# Fitting a nanobody to a Rhizocola activator domain

A phenylalanine sits on a loop at this site, among charged helices and near a methionine and a leucine. The target is a bacterial transcriptional activator domain-containing protein from Rhizocola hellebori, possibly just one domain of it, and the binder is a 118-residue nanobody. All structures and changes in binding described here are computed, not measured.

Target sequence: MDAEELGHALASNFHDDLLPELADEDWLCNEAEWFRQLRLHALESLSERLTHAGWFGAAVDVAMRAVRVDPFRESAHQTLIQAYLAEGNQLAAQRQYQSYRDILHREMGLQPTDRLTQLLAAA

Starting nanobody: QVQLQESGGGLVQPGGSLRLSCAASGSTSSINAMGWYRQVPGKERELVATILSDGTTGFADSARGRFTISRGNAKNTVYLQMNNLKPEDTAVYYCWSRGTDSGTERTWGQGTQVTVSS

In silico complex, binder last:
Amino acid sequence: MDAEELGHALASNFHDDLLPELADEDWLCNEAEWFRQLRLHALESLSERLTHAGWFGAAVDVAMRAVRVDPFRESAHQTLIQAYLAEGNQLAAQRQYQSYRDILHREMGLQPTDRLTQLLAAA
Amino acid sequence: QVQLQESGGGLVQPGGSLRLSCAASGSTSSINAMGWYRQVPGKERELVATILSDGTTGFADSARGRFTISRGNAKNTVYLQMNNLKPEDTAVYYCWSRGTDSGTERTWGQGTQVTVSS
């Protein structure tokens, strides 16, 4: 299984949530949240490994899946930005930062942490 | 499923204050953000304030400096303290919540009317 197939398999294997009407709702929601966090961490870790291996297209695709799962998760955007920077695509990295900043401000009234601006400045 | 119950709306004079409350019940363990939106008739809903599970707060420009958001002793209750109210703050105020993998989707309360007029 190549890295792209592994990324798709991980995303697919963690896609379905537990059926809430069959169990204690609080317990079931805790387990579903744990699976969601595991899925997000797995996608980010896979993208980081693909970036280090030089498979930038796959790294970007996997990180974009993490962003789609939770568009307000800064570490997902950081992972995607790192993949863009590693392939030398500074324009895409900057656009991704601006997109995240804009949605975070509009939908949540928040701003990104300094980690993202430091990441872009160090590149 | 999450259910949200708002309270505290009403009529107030310009310059006055109101405190809105929102209690979340049901499957609340996945909630990682709560907050308020408002809707003036004929317009789109707009953000007012956000509070994250770690206590981080965010505000729309129109609310910054006049409104505060806080969590009650029960971690699934949030309050919006609105000070120095203006006629343009008149709207239906909706509590919202979201979980980690909701994308941009929110769960909404039924809304509470705030009217600022003399």

Numbering runs sequentially along each chain and follows no antibody scheme. Substitutions are always in the binder, and each trial is compared with the current lead, initially the starting nanobody.

## Trial 1: F59T/D101Y

Suppose F59T/D101Y is swapped in. Is that an upgrade?

Prediction: No, a large downgrade. In the lead, CDR2's F59 shares a backbone hydrogen bond with target G109, while CDR3's D101 forms a salt bridge with target R36. Tyrosine cannot supply that charge, and threonine may support the backbone differently. The variant has no reliable pose, so either explanation is an inference.

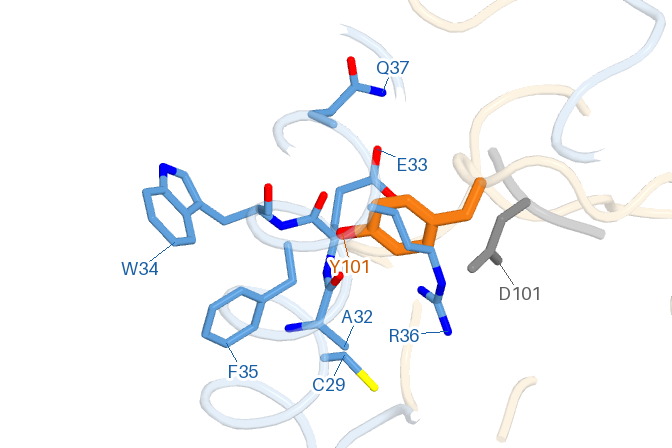
D101Y laid onto the earlier pose near target E33, R36 and Q37, with the old side chain gray, the new one orange and target residues blue. Only one of the repeated predictions is pictured each time, with dashes for its possible hydrogen bonds; the description keeps to bonds found in a majority of the models.

## Trial 2: S30R/F59L/G103K

Which tag fits S30R/F59L/G103K: better, worse or tie?

Prediction: Much worse. CDR1's S30 only grazes target E33, and CDR3's G103 brushes target V69, P71 and F72. Long, charged side chains may be hard to fit there, while leucine replaces the ring at CDR2's backbone link to target G109. No dependable pose emerges to separate these possibilities.

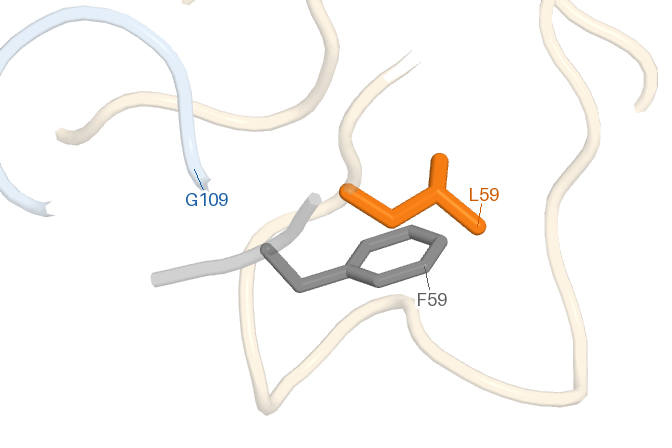
F59L beside target G109.

## Trial 3: S102G/R106K

Is S102G/R106K a gain, a loss or neutral for binding?

Prediction: A large loss. Both positions are in CDR3. S102 has no lasting target contact, whereas binder R106 lies against target E107, forming a salt bridge and a hydrogen bond to its backbone. Lysine keeps the charge and glycine removes no contact, so the contacts do not explain why the variant cannot be placed reliably.

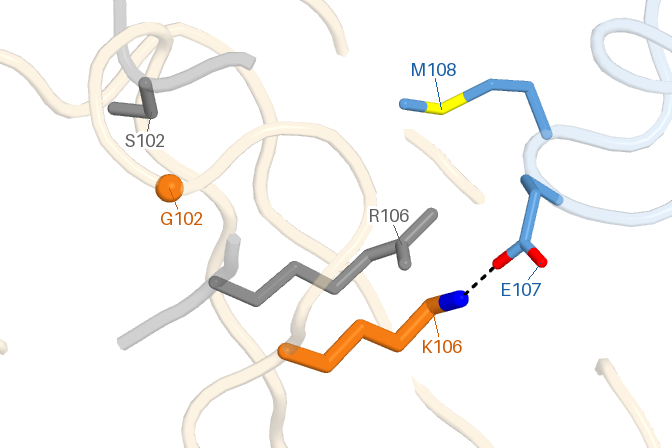
R106K and S102G with target E107 and M108.

## Trial 4: S29H/G58L/F59M

Would ordering S29H/G58L/F59M give a better binder than the current lead?

Prediction: No, a far worse binder. CDR1's S29 hydrogen-bonds to target N30. In CDR2, G58 skims target M108, G109 and L110, immediately beside F59's backbone bond. Leucine at 58 could crowd this close approach, but with three substitutions and an uncertain pose, the cause stays open.

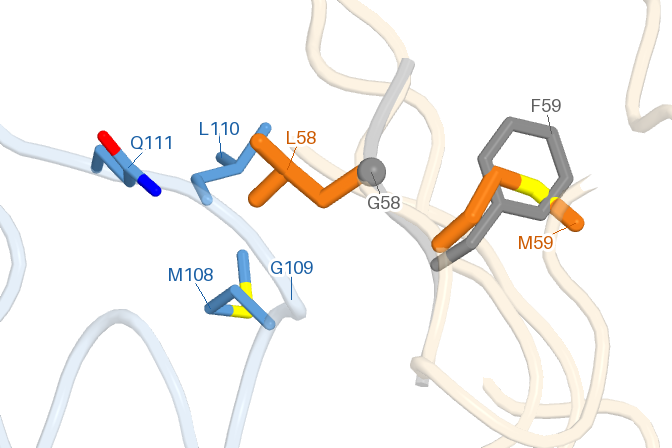
G58L and F59M laid onto the earlier pose beside target M108, G109 and L110.

## Trial 5: L52F/G58E/R106T

Does L52F/G58E/R106T make the association less stable?

Prediction: Yes, much less stable, with no trustworthy pose. CDR2's L52 rests against target L110, and G58 lies close to the same loop. Both gain bulk, and 58 gains a charge near hydrophobic side chains. In CDR3, threonine cannot keep the salt bridge to target E107. Any of these could contribute.

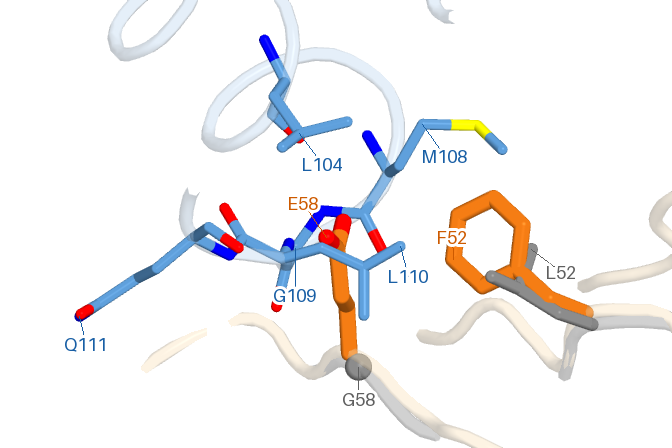
G58E and L52F laid onto the earlier pose near target M108, G109 and L110.

## Trial 6: R98S/D101S/G103E

What would you expect from applying R98S/D101S/G103E?

Prediction: Weaker binding, likely. In the lead's CDR3, R98 pairs with target D70 and leans on target F72, while D101 pairs with target R36. The serines give up both salt bridges and offer little surface in return. Glutamate at 103 also adds charge near the F72 loop. The variant's placement is too uncertain to show which matters most.

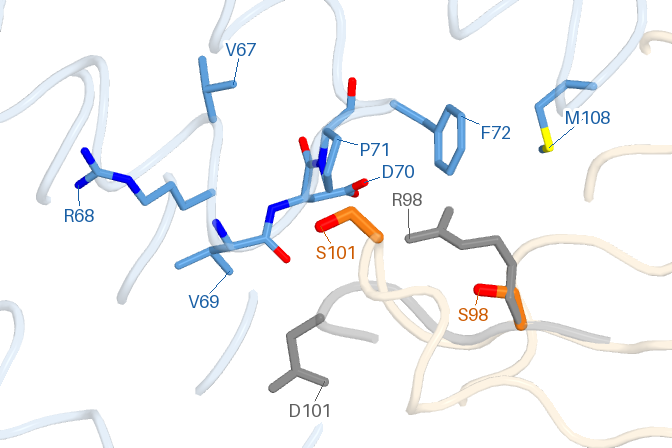
D101S and R98S laid onto the earlier pose near target R68, D70 and F72.

## Trial 7: S29F/N32F/R98L

Would swapping in S29F/N32F/R98L be an upgrade?

Prediction: No, more of a wash. In CDR1, F29 trades a hydrogen bond to target N30 for packing against target C29 and N30. Position 32 goes from grazing target D70 to lying against target F72. CDR3's L98 loses the D70 salt bridge but touches target F72 and M108. Nonpolar contact seems to offset the lost polar bonds, and the lead is unchanged.

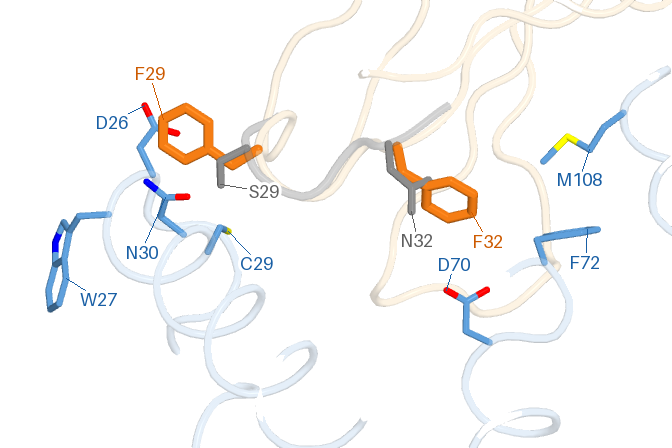
S29F and N32F with target C29, N30, D70 and F72.

## Trial 8: R98W/R106K

Better, worse or tie: how would you tag R98W/R106K?

Prediction: Better. CDR3's W98 gives up the salt bridge to target D70 and meets target F72 and M108, hydrophobic partners well suited to a broad ring. K106 keeps the salt bridge and the hydrogen bond to target E107's backbone.

The pose shifts, bringing binder S29 into a backbone hydrogen bond with target R36, A33 against target M108, and T100 against target D70. Tryptophan is the plausible driver, though it is not tested alone. Both substitutions enter the lead.

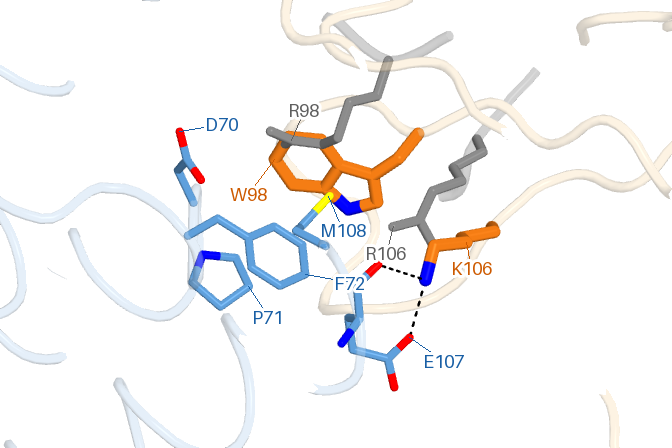
R98W and R106K with target D70, F72, E107 and M108.

## Trial 9: N32I/S102G

How would you label N32I/S102G: gain, loss or neutral?

Prediction: A large loss. CDR1's N32 now lightly touches target E33 and R36, and CDR3's S102 still has no steady partner. Isoleucine may suit those charged neighbours poorly in this pose. The variant yields no reliable structure, however, and such slight contacts do not account for the size of the drop.

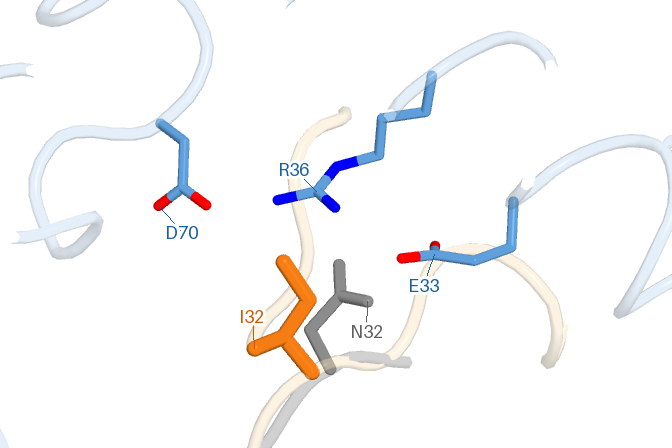
N32I near target E33, R36 and D70.

## Trial 10: T50G/S102G

Would an order for T50G/S102G deliver a better binder?

Prediction: Yes, a better binder. CDR2's T50 presses against target M108 and hydrogen-bonds to its backbone, whereas G50 only brushes target E107 and M108. Position 102 in CDR3 has no steady contact before or after.

The pose moves again. Binder N32 gains a hydrogen bond to target V69's backbone, and both N32 and A33 reach target F72. Binder S29, A33 and L52 lose their contacts with target R36, M108 and L110, respectively. Removing threonine may let the nanobody reseat around F72. Both glycines are kept, although S102G has twice appeared in losing pairs.

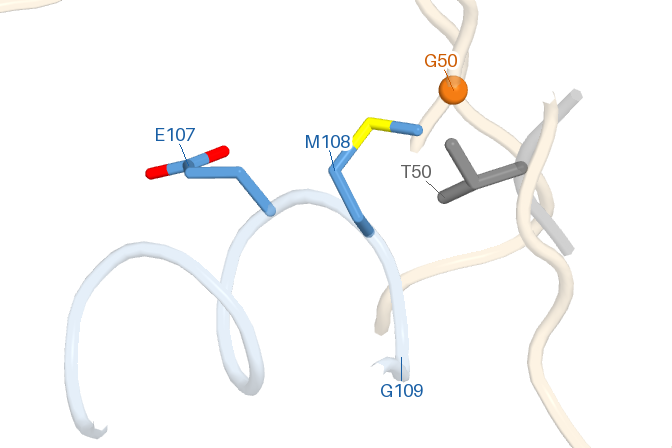
T50G beside target E107, M108 and G109.

## Trial 11: T28I/T100A

Does T28I/T100A destabilize the association?

Prediction: No, stability is about the same. CDR1's position 28 has no steady target contact with either side chain. In CDR3, alanine touches target V69 just as threonine does, suggesting that the hydroxyl adds little in this pose. The current lead stays.

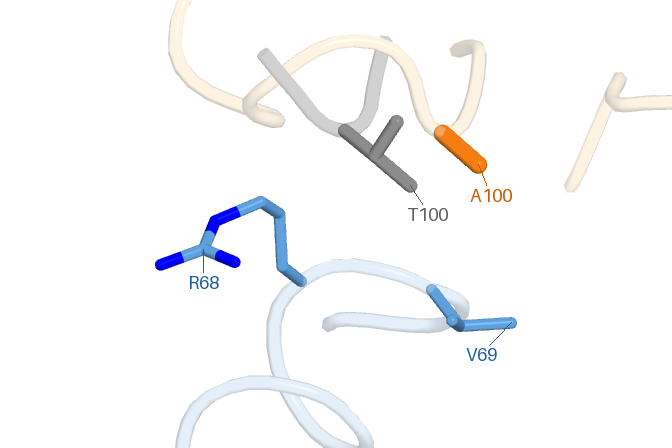
T100A beside target R68 and V69.

## Trial 12: N32I/T100A/G103D

What should happen to binding with N32I/T100A/G103D?

Prediction: Stronger binding, probably. In CDR1, N32 touches target D70 and F72 and hydrogen-bonds to target V69's backbone. Isoleucine loses that bond but nestles among target R36, D70, P71 and F72. In CDR3, A100 loosens its contact with target V69, and position 103 remains without a steady partner.

Binder D101 gains a salt bridge to target R39 and a backbone hydrogen bond with target R68. Binder S29 regains its bond to target R36, while S53 loses one to it. Unlike in trial 9, position 32 already faces the F72 loop, which may explain why isoleucine now fits, although its effect is not isolated. All three substitutions join the lead.

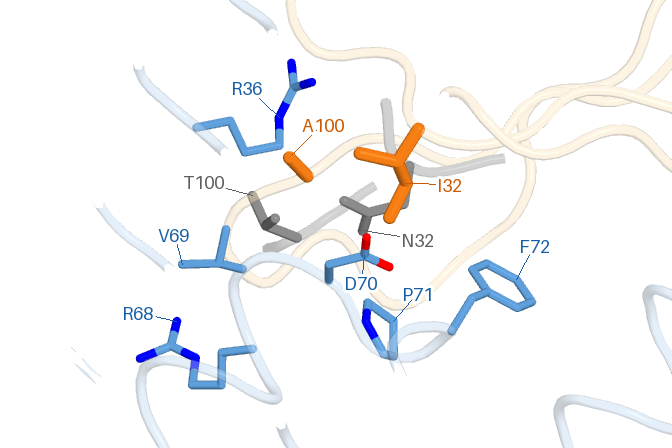
N32I and T100A with target R36, V69, D70, P71 and F72.

## Trial 13: T57W/W96K/W98N

Suppose T57W/W96K/W98N goes in. Is binding upgraded?

Prediction: No, it is heavily downgraded, with no credible pose. In CDR3, W98 now covers target P71, F72, I103 and E107, and W96 lies against target E107. Lysine could in principle pair with that glutamate, but losing both rings probably strips away too much packing surface. Tryptophan at 57 also adds bulk where CDR2 only skims target M108 and L110.

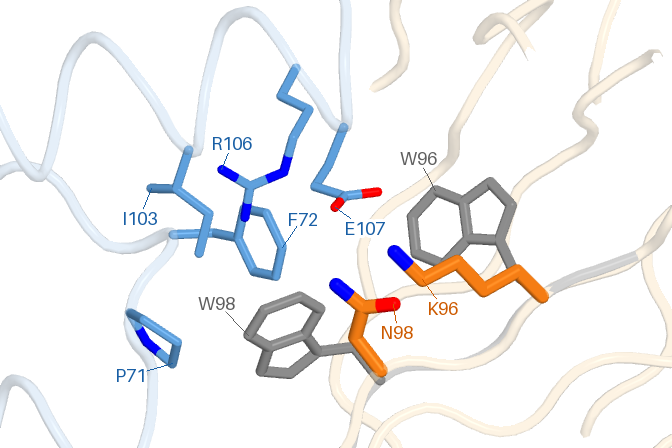
W98N and W96K laid onto the earlier pose near target P71, F72, I103 and E107.

## Trial 14: I31V/A33E

Does I31V/A33E earn the tag better, worse or tie?

Prediction: Far worse. Both positions are in CDR1. Shortening I31, which only grazes target R36, looks mild. A33, however, sits against target F72, where glutamate would push a larger, charged group onto a nonpolar ring. That is the likelier cause, though no dependable pose confirms it.

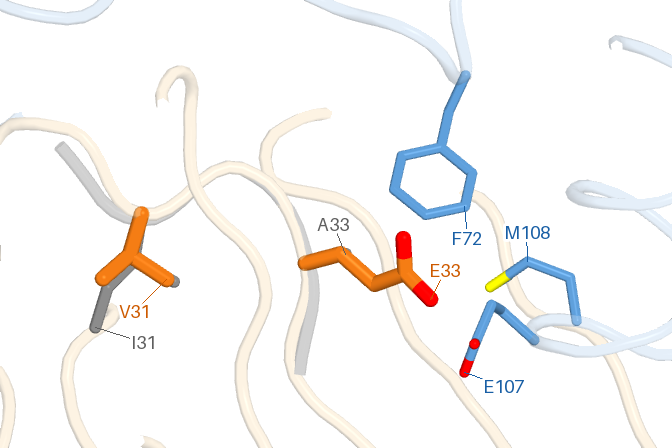
A33E and I31V laid onto the earlier pose, with target F72, E107 and M108.

## Trial 15: L52F/T56A/G102N

Gain, loss or neutral: which describes L52F/T56A/G102N?

Prediction: A large loss, and the pose becomes uncertain. CDR2's L52 now fits against target F72 and M108, where phenylalanine may be too bulky. T56 has only glancing contact with target M108 and L110. CDR3's G102 shares a backbone hydrogen bond with target R68, and asparagine could restrict the loop shape that permits it.

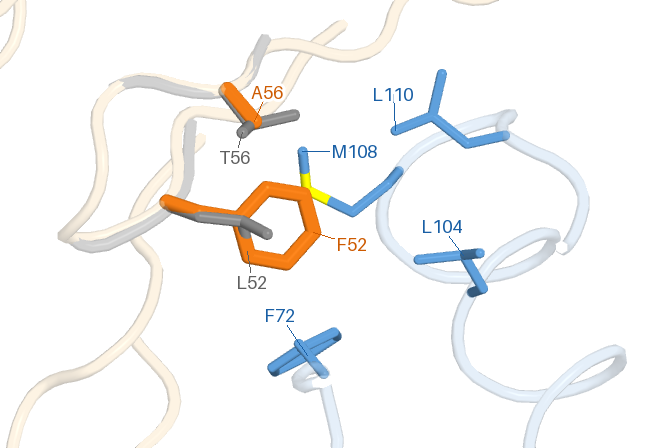
L52F and T56A laid onto the earlier pose near target F72, M108 and L110.

## Trial 16: W98L/K106R

Would ordering W98L/K106R improve on the current lead?

Prediction: No, it gives a much worse binder. In CDR3, L98 retains target F72 but loses tryptophan's reach to target P71, I103 and E107. Binder R106 keeps the salt bridge to target E107 without lysine's packing, and either residue sits near the like charge of target R106.

Binder I31, M34 and S53 pick up target W27, while I32 leaves target R36 and D70, and S29 loses its bond to R36. Leucine is tolerated alongside two new phenylalanines in trial 7, but may be too small to hold this arrangement.

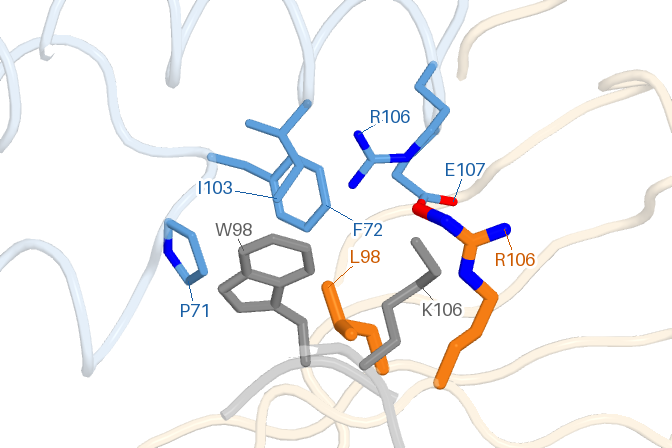
W98L and K106R with target P71, F72, I103, R106 and E107.

## Trial 17: I51F/W98Y

Does I51F/W98Y leave the association less stable?

Prediction: No, stability is roughly unchanged. CDR2's position 51 only brushes target M108 with either side chain. In CDR3, tyrosine loses contact with target E107 but still covers target P71, F72 and I103, suggesting that another large aromatic can serve here. Neither substitution is carried forward.

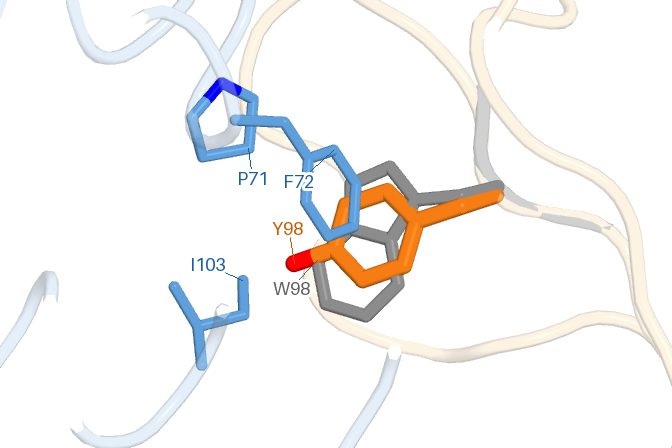
W98Y with the old binder laid onto the new pose, beside target P71, F72 and I103.

## What this target wants from a binder

The best design comes from trial 12 and carries N32I/T50G/R98W/T100A/S102G/G103D/R106K. It is predicted to bind far better than the start, with a confidently modelled interface.

Final nanobody: QVQLQESGGGLVQPGGSLRLSCAASGSTSSIIAMGWYRQVPGKERELVAGILSDGTTGFADSARGRFTISRGNAKNTVYLQMNNLKPEDTAVYYCWSWGADGDTEKTWGQGTQVTVSS

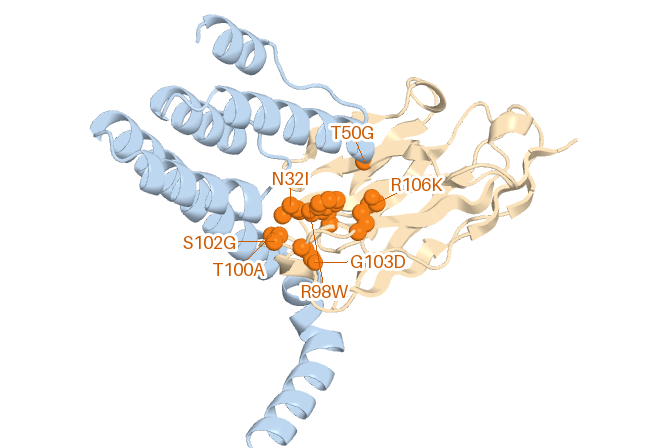
The final complex, with the target pale blue, the binder pale orange and side chains that differ from the start shown as orange spheres.

The predictions favor a hydrophobic enclosure around target F72: a large aromatic at binder 98, isoleucine at 32, alanine at 33 and leucine at 52. Binder L47 and L52 cover target M108, and W96 lies against target E107. Glycines at 50 and 102 accompany the favored pose.

Polar contacts surround this core. Binder K106 pairs with target E107, D101 with target R39, and framework K75 with target D24. The backbones of binder 101 and 102 bond to target R68, and that of F59 to target M108.

The predictions argue against charge at binder 33, a small side chain at 98 in the final pose, added bulk at 52 or 58, and replacing F59, W96 or D101. Each warning rests on combined substitutions. Context matters too, since N32I, S102G and R106K each appear in a heavily losing variant before becoming part of the best design.